Reading a nanobody's grip on LolA, one edit at a time

A tryptophan sits among the greasy strands of this binding site, and much of what follows concerns the binder loop that lies across it. The target is LolA, the outer membrane lipoprotein carrier protein of Pseudidiomarina sediminum, which ferries lipoproteins across the periplasm. The binder is a nanobody. Every structure and every outcome here is computed, not measured, so whether any of these designs really binds is unknown.

Target sequence, LolA: MSLYRYLLLLSCTIIMLGSPRVGAQDAPSDALKNFLAAQQQPLPLHVNFVQRRSIEGLPRPLVSEGELTITATQVLWHTQQPLQQQLTISAEGITAGGDGTTMRGSEVVAQLLLAVLQGDAEALAQSFSYQQTEHCLALQPKAAQLQQFIREITSCGSAGIEQVTIEETQGNRSVITFTPRESQADATH
Starting nanobody, the first working design: QVQLQESGGGLVQSGGSLRLSCAASRNDLELYLMGWYRQAPGNQRELVASILRDGTINYVDSVKGRFTISRDIAENTVYLQMNSLNPEDTAVYYCKGTSLLLSFSFNYWGKGTQVTVSS

In silico complex, binder last:
């Protein structure tokens, strides 16, 4: 079954994958709101990323690089190396290219990634249990269906998201490091 | 769910050859990485060979020069040509595919095919 069909099962067929099911989620704590507010930067936000994926059985991490543009309504995820690919993440799902058809069943993953990247306290509290340190937020999915592929997401940064670590249930791990993307004209933007 | 299906296993005499193949149930999912793993009784599953979308190949030392991995990207199919087999190659051989979506890496495993090398 394809990746988007796996995501469809998470979004549409929670009952089919059995129990336990996560009920209604709590409102975000004041501490979570304050953490995200302190970390937030003005949108649109332009960053470069380096992603290192550790996949079990491979001797070296897979490395990809590119840029993200984070807006209030979507994220443009542009991988530049090793291969060019642009994906748009919105509340409606994940779309290849600017004009492509939305991947069917990608809504849940898209909404989770938006919540993490935009720092949406309401959405995060609905989907995750969480623990905070001074500069990091550790997130564990509440829904059993999400637990099938995500064990934990850790987002760290003091003046914006600097690093996201994803620990997947099957043992793959991803570390994504973000750096500001500055124009040639001025570093003060 | 994506299903991977191995074929080509069986019984072979020492010094013989087998060709394994593995196909994904769907062609519309791009698998950035495909590979072969094996597990002998009582042992952990170990990598045998892997091949990336860009053609980069990795072999475990014990099979170098004897085994050849190749893939058909359009059909999401991976092959393992196994020559000069010896009894230590006896194991269940598993196909693995890994797809990448944004920040995630999804693994898909086949059910395995038995390879038995008799002395």
């Amino acid at each position: 079954m394809s990746l988007y069909r796996y995501l469809l099962l998470l979004s549409c067929t929670i009952i089919m994958l059995g129990s336990p099911r996560v009920g209604a989620q709590d409102a975000p704590s004041d501490a979570l709101k304050n953490f995200l507010a302190a970390q937030q930067q003005p949108l649109p936000l332009h960053v470069n990323f380096v992603q290192r994926r550790s996949i079990e059985g491979l001797p070296r991490p897979l490395v990809s690089e590119g840029e993200l543009t984070i807006t209030a309504t979507q994220v443009l995820w542009h991988t530049q190396q090793p291969l060019q690919q642009q994906l748009t993440i919105s509340a409606e799902g994940i779309t290849a290219g600017g004009d492509g058809t939305t991947m069917r069943g990608s809504e849940v993953v898209a909404q989770l990634l938006l919540a993490v990247l935009q720092g949406d306290a309401e959405a995060l509290a609905q989907s995750f249990s969480y623990q905070q340190t001074e500069h990091c937020l550790a997130l564990q999915p509440k829904a059993a269906q999400l637990q099938q592929f995500i064990r934990e997401i850790t987002s760290c940064g003091s003046a914006g998201i600097e690093q996201v670590t994803i620990e997947e249930t099957q043992g793959n791990r991803s570390v994504i490091t973000f750096t500001p993307r500055e124009s040639q004209a001025d570093a003060t933007h | 769910q994506v299903q991977l299906q191995e074929s080509g296993g069986g019984l072979v005499q020492s010094g013989g050859s087998l060709r394994l193949s593995c196909a994904a149930s769907r062609n519309d999912l791009e698998l950035y990485l495909m590979g072969w793993y094996r597990q002998a009784p009582g042992n952990q599953r170990e990598l045998v060979a892997s091949i990336l979308r860009d053609g980069t190949i990795n072999y475990v030392d014990s099979v170098k020069g004897r085994f050849t991995i190749s893939r058909d990207i359009a059909e999401n199919t991976v092959y393992l040509q196994m020559n000069s087999l010896n009894p230590e190659d006896t194991a269940v051989y598993y196909c693995k595919g890994t797809s990448l979506l944004l920040s995630f890496s999804f693994n898909y495993w086949g059910k395995g095919t038995q390879v038995t090398v008799s002395s």

Residues are numbered sequentially along each chain. Both proteins have an Arg53, so each mention says whose it is. The tryptophan is target Trp77. In the starting model, CDR3 of the binder lies over it and its neighbours: binder Leu102 and Phe104 fill nonpolar ground, while the backbone of residues 102 to 105 hydrogen-bonds to target Arg53, Gln51 and Glu168. At the edge, the side chain of binder Tyr37 hydrogen-bonds to the backbone of target Glu56. Each mutant below is compared with the working design of that moment.

1. Binder Phe106, late in CDR3, lies against target Phe149, ring near ring. What happens with the edit Phe106Ile, which keeps the residue greasy but removes the ring?
Prediction: the modelled interface deteriorates, and the working design stays as it is. Ile106 loses Phe149 and only grazes target Glu168. The lost nonpolar contact is a likely reason, though small gains appear nearby, including a backbone hydrogen bond from Ser105 to target Asn172.

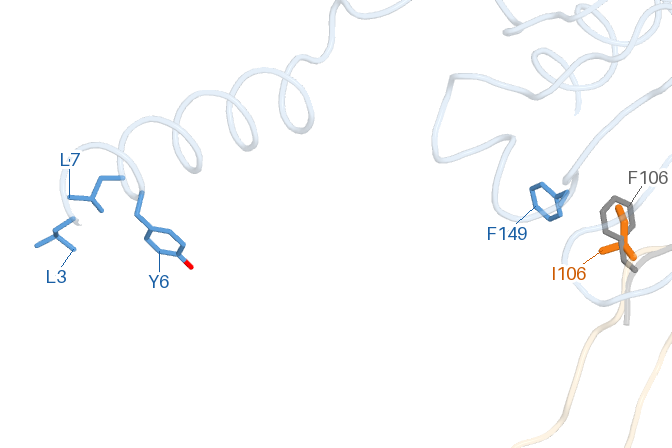
Phe106Ile in close-up, with the old side chain gray, the new one orange, and target residues Leu3, Tyr6, Leu7 and Phe149 blue. Only one of the repeated predictions is pictured each time, with dashes for its possible hydrogen bonds; a bond that most other predictions lack is treated as absent in the text.

2. Binder Leu29 is in CDR1 and has no lasting contact with the target. Does the edit Leu29Thr, greasy to polar, matter there?
Prediction: the modelled interface holds about level, so the edit is not carried forward. Thr29 finds no lasting contact either, and the only new touch is Leu33 against target Ile55. A residue that meets nothing probably has little to lose by changing polarity.

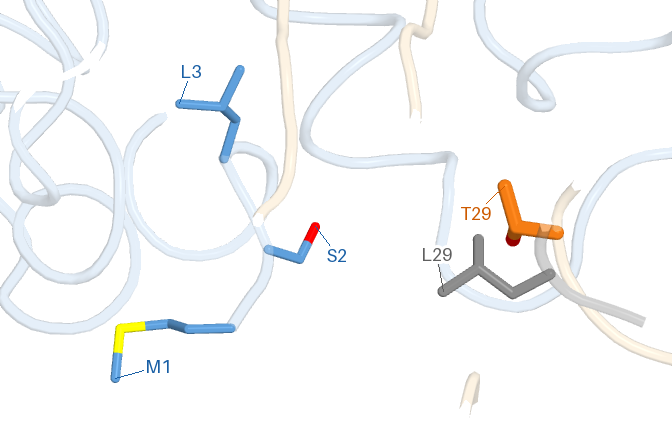
Leu29Thr in close-up, with target residues Met1, Ser2 and Leu3.

3. Binder Ser103, in mid-CDR3, gives a backbone hydrogen bond to target Gln51, but its small polar side chain adds no listed contact. Would the edit Ser103Pro help or harm?
Prediction: the modelled interface improves, and Pro103 joins the working design. The bond to Gln51 survives, and the proline side chain now rests on target Trp77 and Leu113. Nonpolar surface meeting nonpolar surface is the likely gain. Nearby contacts also rearrange: Leu100 gains a backbone hydrogen bond to target Arg53, while Leu102 lets go of Trp77.

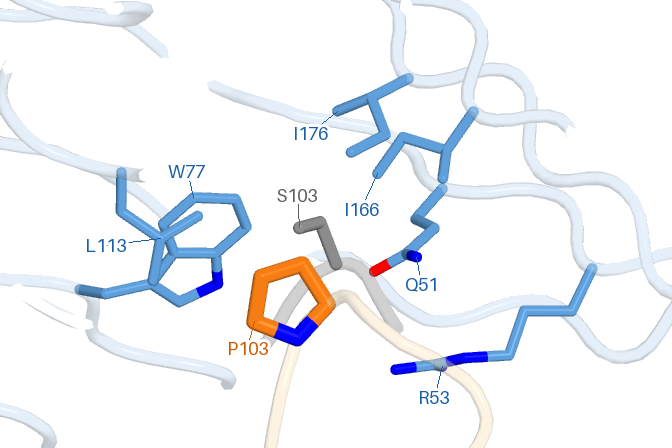
Ser103Pro in close-up, with target residues Gln51, Arg53, Trp77, Leu113, Ile166 and Ile176.

4. In this new working design, binder Phe106 no longer has a lasting contact with the target. Could the edit Phe106Tyr, which keeps the ring and adds a hydroxyl, win one back?
Prediction: the modelled interface stays about even, and Phe106 is kept. Tyr106 does settle against target Phe149, but Ser105 loses a hydrogen bond to target Arg53. One may offset the other.

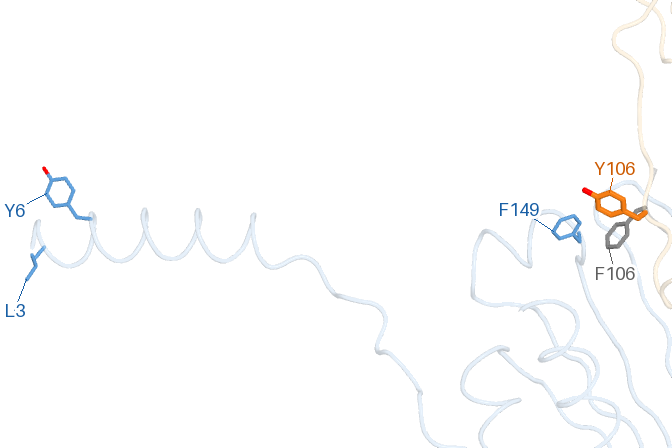
Phe106Tyr in close-up, with target residues Leu3, Tyr6 and Phe149.

5. Two edits arrive together in CDR3: Ser99Leu and Phe106Val. Neither old residue has a lasting contact. What does this pair do?
Prediction: the modelled interface improves, and both edits enter the working design. Leu99 still touches nothing steadily, while Val106 rests on target Phe149. The whole pose also shifts: binder Arg53 gains a hydrogen bond to target Gln85, as does the backbone of Leu101, and Asp54 meets target Leu83, while Tyr32 leaves Pro82 and Leu83. The new contacts plausibly help, but the pair was not separated, so neither edit can claim the credit.

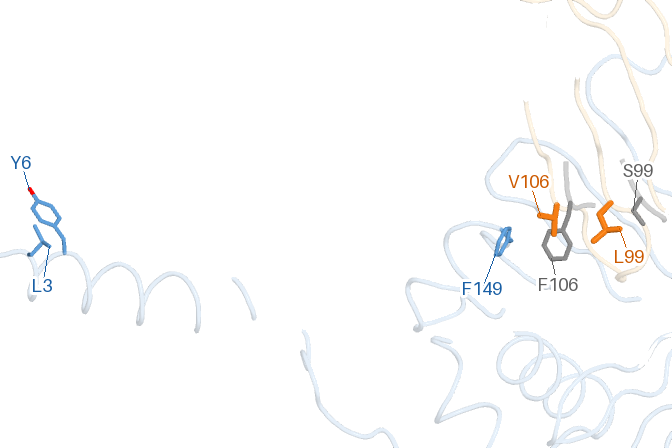
Phe106Val and Ser99Leu in close-up, with target residues Leu3, Tyr6 and Phe149.

6. Binder Leu100 now lies on target Arg53 and hydrogen-bonds to it through its backbone. Leu101 does the same with target Gln85 and also covers Leu87, Ala96 and Met103. What follows from the double edit Leu100Pro and Leu101Ala?
Prediction: the modelled interface deteriorates greatly, and the working design is unchanged. The model finds no placement it can trust, so there are no new contacts to read. Removing much of Leu101's greasy bulk is a possible cause, but this mutant cannot say which edit does the damage.

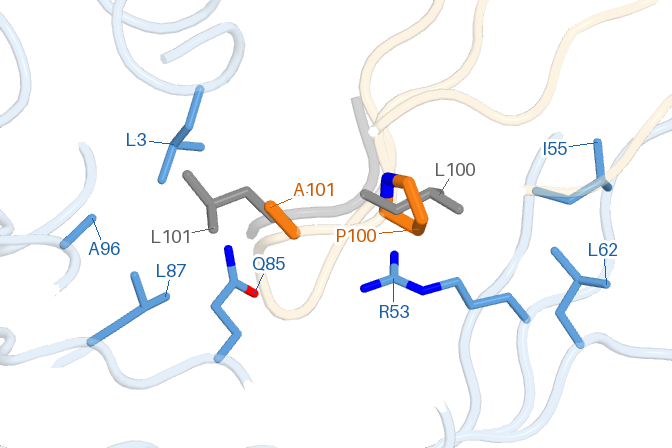
Leu101Ala and Leu100Pro in close-up, with target residues Leu3, Arg53, Ile55, Leu62, Gln85, Leu87 and Ala96.

7. In CDR2, binder Thr56 has no lasting contact and Asn58 only brushes target Leu58 and Pro59. How do the paired edits Thr56Pro and Asn58Lys fare?
Prediction: the modelled interface is about unchanged, and neither edit is kept. Pro56 reaches Pro59, and Lys58 lies along Gly57 and Pro59. Against that, binder Arg53 loses its hydrogen bond to Gln85 and Asp54 loses Leu83. Gains at one edge may balance losses at the other.

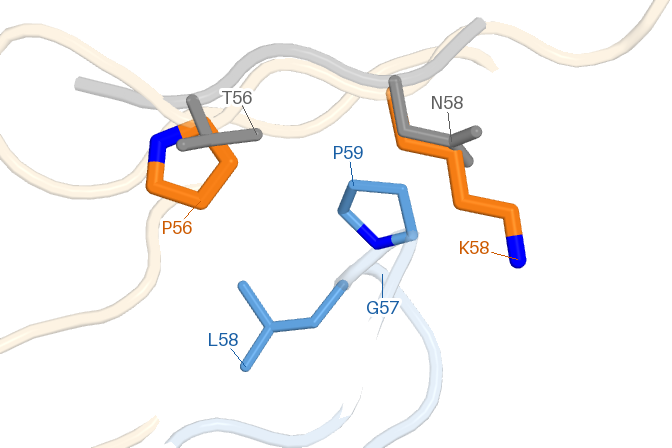
Asn58Lys and Thr56Pro in close-up, the old binder laid onto the new pose, with target residues Gly57, Leu58 and Pro59.

8. Binder Leu101 spans target Gln85, Leu87, Ala96 and Met103. What does the edit Leu101Ala do alone?
Prediction: the modelled interface deteriorates, and Leu101 stays. Ala101 only skims Gln85 and Leu87, and its backbone hydrogen bond to Gln85 is gone. The smaller side chain probably leaves nonpolar surface uncovered.

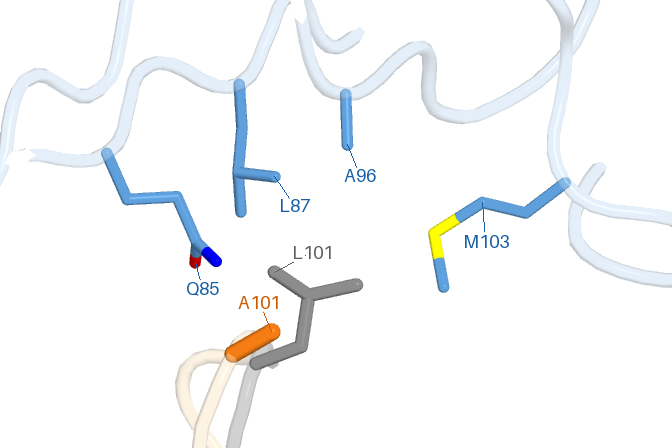
Leu101Ala in close-up, with target residues Gln85, Leu87, Ala96 and Met103.

9. The same edit, Leu101Ala, returns with Arg53His in CDR2. Binder Arg53 lies on target Leu83 and hydrogen-bonds to Gln85; can histidine change the picture?
Prediction: the modelled interface deteriorates, and the working design stands. His53 keeps Leu83 but not the bond to Gln85, and Ala101 keeps only its contact with Gln85. Leu100 gains target Leu62, yet Phe104 loses Ile150. The reduced bulk at 101 again offers a likely reason, with the share due to His53 unclear.

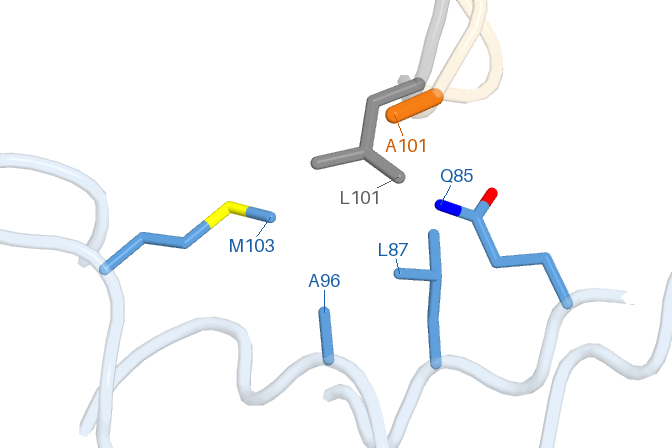
Leu101Ala in close-up, with target residues Gln85, Leu87, Ala96 and Met103.

10. Now Leu31Asn in CDR1, where the old residue touches nothing steadily, comes with Leu100Pro, where the old one both covers target Arg53 and hydrogen-bonds to it by its backbone. What is the result?
Prediction: the modelled interface deteriorates greatly, and both edits are dropped. Asn31 still meets nothing, and Pro100 stays against Arg53 without the hydrogen bond. Leu102 gains Trp77 and Leu87, but binder Arg53 and Leu101 both lose Gln85. Those lost polar links may contribute, though the two edits are not separated.

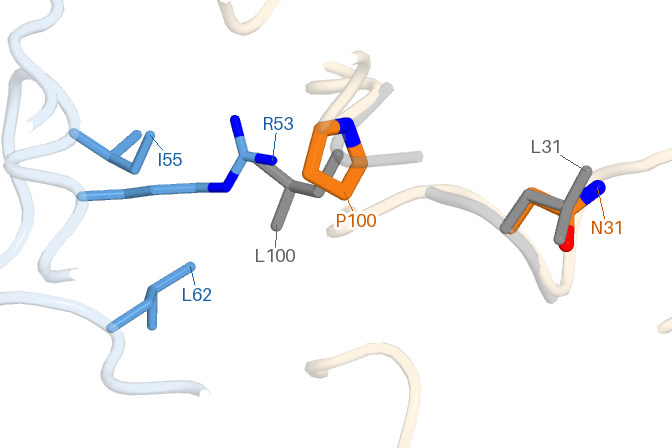
Leu100Pro and Leu31Asn in close-up, with target residues Arg53, Ile55 and Leu62.

11. Consider Leu100Asp with Pro103Gly. The first puts a negative charge where leucine lies on positively charged target Arg53; the second strips the side chain that rests on Trp77 and Leu113. Does the charge pairing pay?
Prediction: the modelled interface deteriorates greatly, and the working design remains. No reliable placement emerges, so any pairing with Arg53 goes unseen. Lost nonpolar cover at both positions is a plausible cause, but the edits cannot be judged apart.

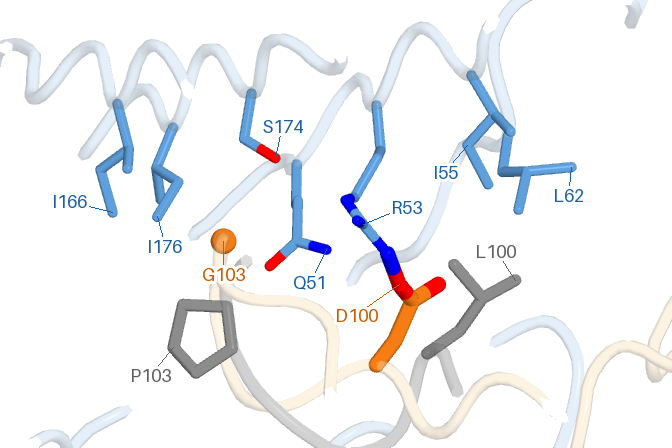
Pro103Gly and Leu100Asp in close-up, with target residues Gln51, Arg53, Ile55, Leu62, Ile166, Ser174 and Ile176.

12. Binder Thr98 merely grazes target Asn172, while Pro103 holds Gln51, Trp77 and Leu113. What if they become Asn and Val, as Thr98Asn and Pro103Val?
Prediction: the modelled interface deteriorates greatly, and neither edit is adopted. Yet Val103 keeps all of proline's contacts and adds target Ile166 and Ile176, while Asn98 grazes Ile55 and Asn172. Farther off, binder Arg53 loses Gln85 and Leu100 loses its backbone bond to target Arg53. The contacts do not fully explain so large a drop.

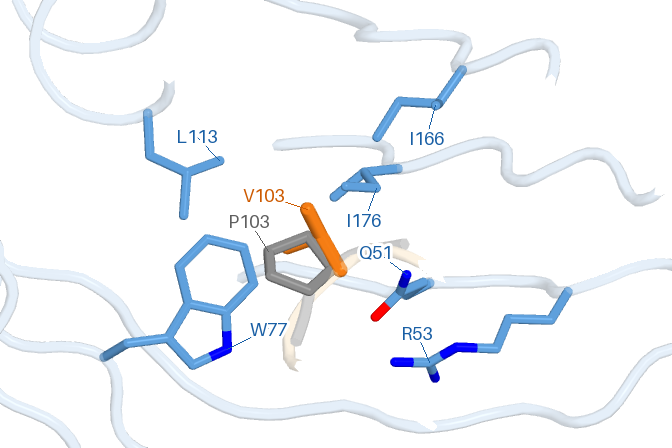
Pro103Val in close-up, with target residues Gln51, Arg53, Trp77, Leu113, Ile166 and Ile176.

13. Binder Ser105 hydrogen-bonds to target Glu168 through both backbone and side chain. Glu168 is acidic, so would the edit Ser105Lys suit it better?
Prediction: the modelled interface deteriorates greatly, and Ser105 is retained. The model offers no dependable placement, and hence no contacts to examine. Lysine's much greater size may be the problem, despite its favourable charge.

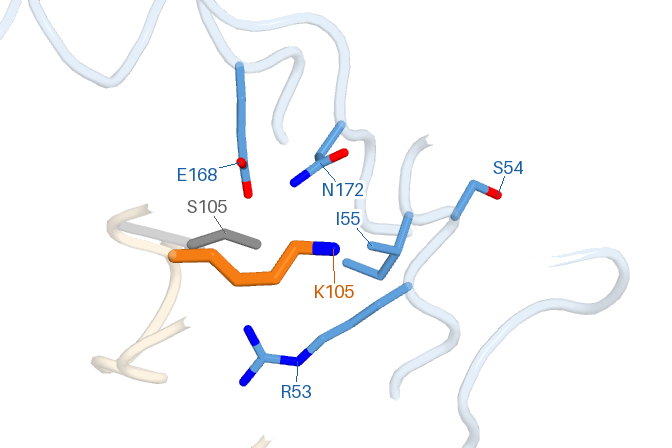
Ser105Lys in close-up, the mutant laid onto the earlier design's pose, with target residues Arg53, Ser54, Ile55, Glu168 and Asn172.

14. What if two polar side chains go at once, through Arg53Phe and Ser105Ala? The old arginine holds target Leu83 and Gln85; the old serine holds Glu168.
Prediction: the modelled interface deteriorates greatly, and the working design is untouched. Phe53 keeps Leu83 but not Gln85, and Ala105 keeps only the backbone bond to Glu168. Leu101 also loses its backbone bond to Gln85. Fewer hydrogen bonds are the likely theme, with no way to apportion the loss.

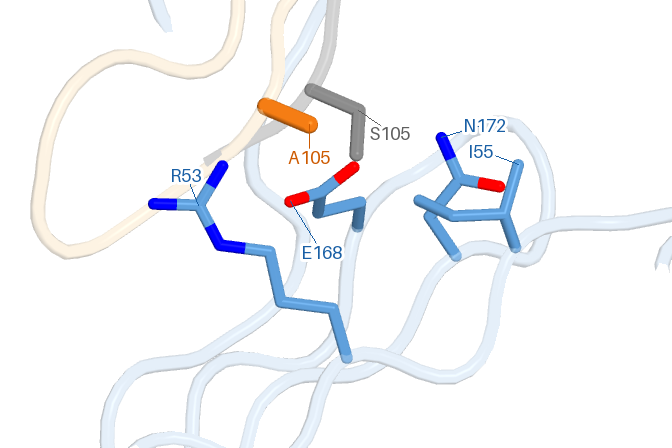
Ser105Ala in close-up, with target residues Arg53, Ile55, Glu168 and Asn172.

15. Asn58Lys was tried earlier beside Thr56Pro. With Thr56 left in place, how does the lysine do where asparagine only brushes target Leu58 and Pro59?
Prediction: the modelled interface deteriorates greatly, and Asn58 stays. Lys58 holds nothing steadily, and the pose shifts: binder Arg53 loses Gln85, Asp54 loses Leu83, and Leu100 loses its backbone bond to target Arg53. A charged side chain without a partner may be poorly placed here, and Pro56 seems to have offset the cost before.

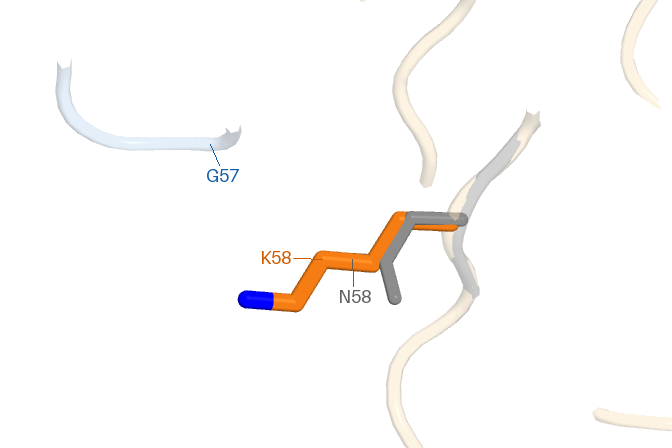
Asn58Lys in close-up, the old binder laid onto the new pose, with target residue Gly57.

16. Finally for binder position 53, the edit Arg53His stands alone. Can histidine replace an arginine that lies on target Leu83 and hydrogen-bonds to Gln85?
Prediction: the modelled interface deteriorates, and Arg53 is kept. His53 covers Pro82 and Leu83 but makes no bond to Gln85. Asp54 also loses Leu83, and Leu101 its backbone bond to Gln85. The lost polar links are the likely reason.

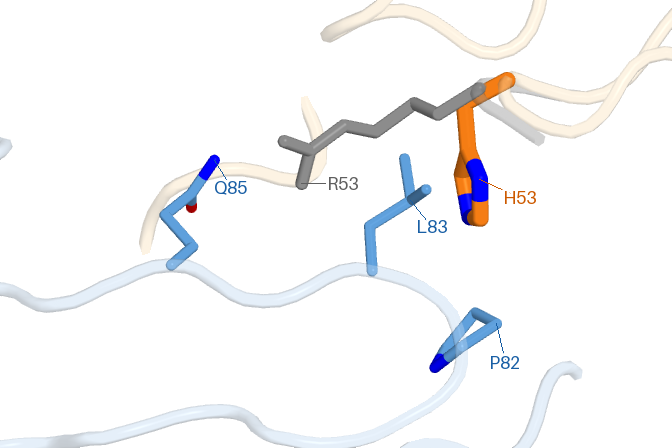
Arg53His in close-up, with target residues Pro82, Leu83 and Gln85.

The best design overall is the one formed by the fifth mutant. It differs from the start by Ser99Leu, Ser103Pro and Phe106Val, and its modelled interface is greatly improved over the starting one.

Final nanobody: QVQLQESGGGLVQSGGSLRLSCAASRNDLELYLMGWYRQAPGNQRELVASILRDGTINYVDSVKGRFTISRDIAENTVYLQMNSLNPEDTAVYYCKGTLLLLPFSVNYWGKGTQVTVSS

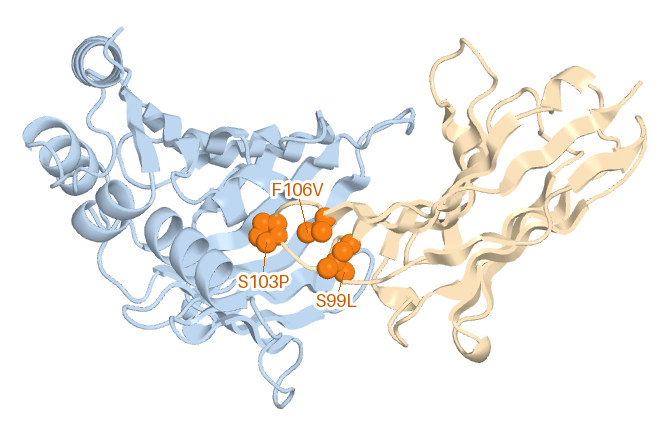
The whole final complex, with the target pale blue, the binder pale orange, and the side chains that differ from the start shown as orange spheres.

What does this target want from a binder? The predictions favor a CDR3 that is mostly greasy but keeps its polar links. Position 101 needs a bulky nonpolar side chain over Gln85, Leu87, Ala96 and Met103; alanine alone is predicted to be worse. Position 103 favors proline over serine beside Trp77 and Leu113. Glycine and valine there appear only in losing pairs, so their own effects stay uncertain, as do those of proline and aspartate at 100, where leucine meets target Arg53.

At 105, a small side chain that can hydrogen-bond to Glu168 looks best: lysine fails clearly in the model, while alanine was tested only beside another edit. At 106, contact with Phe149 seems useful but does not settle the ranking, since tyrosine gains it without improvement and valine's success came with Leu99.

In CDR2, arginine at 53 is favored for reaching both Leu83 and Gln85, though one mutant lost the Gln85 bond and still held level. Lysine at 58 is best avoided unless position 56 changes too. Binder Phe104, Tyr37 and Asn107 also make contacts in the final model, but none was varied, so keeping them is a cautious choice, not a tested lesson.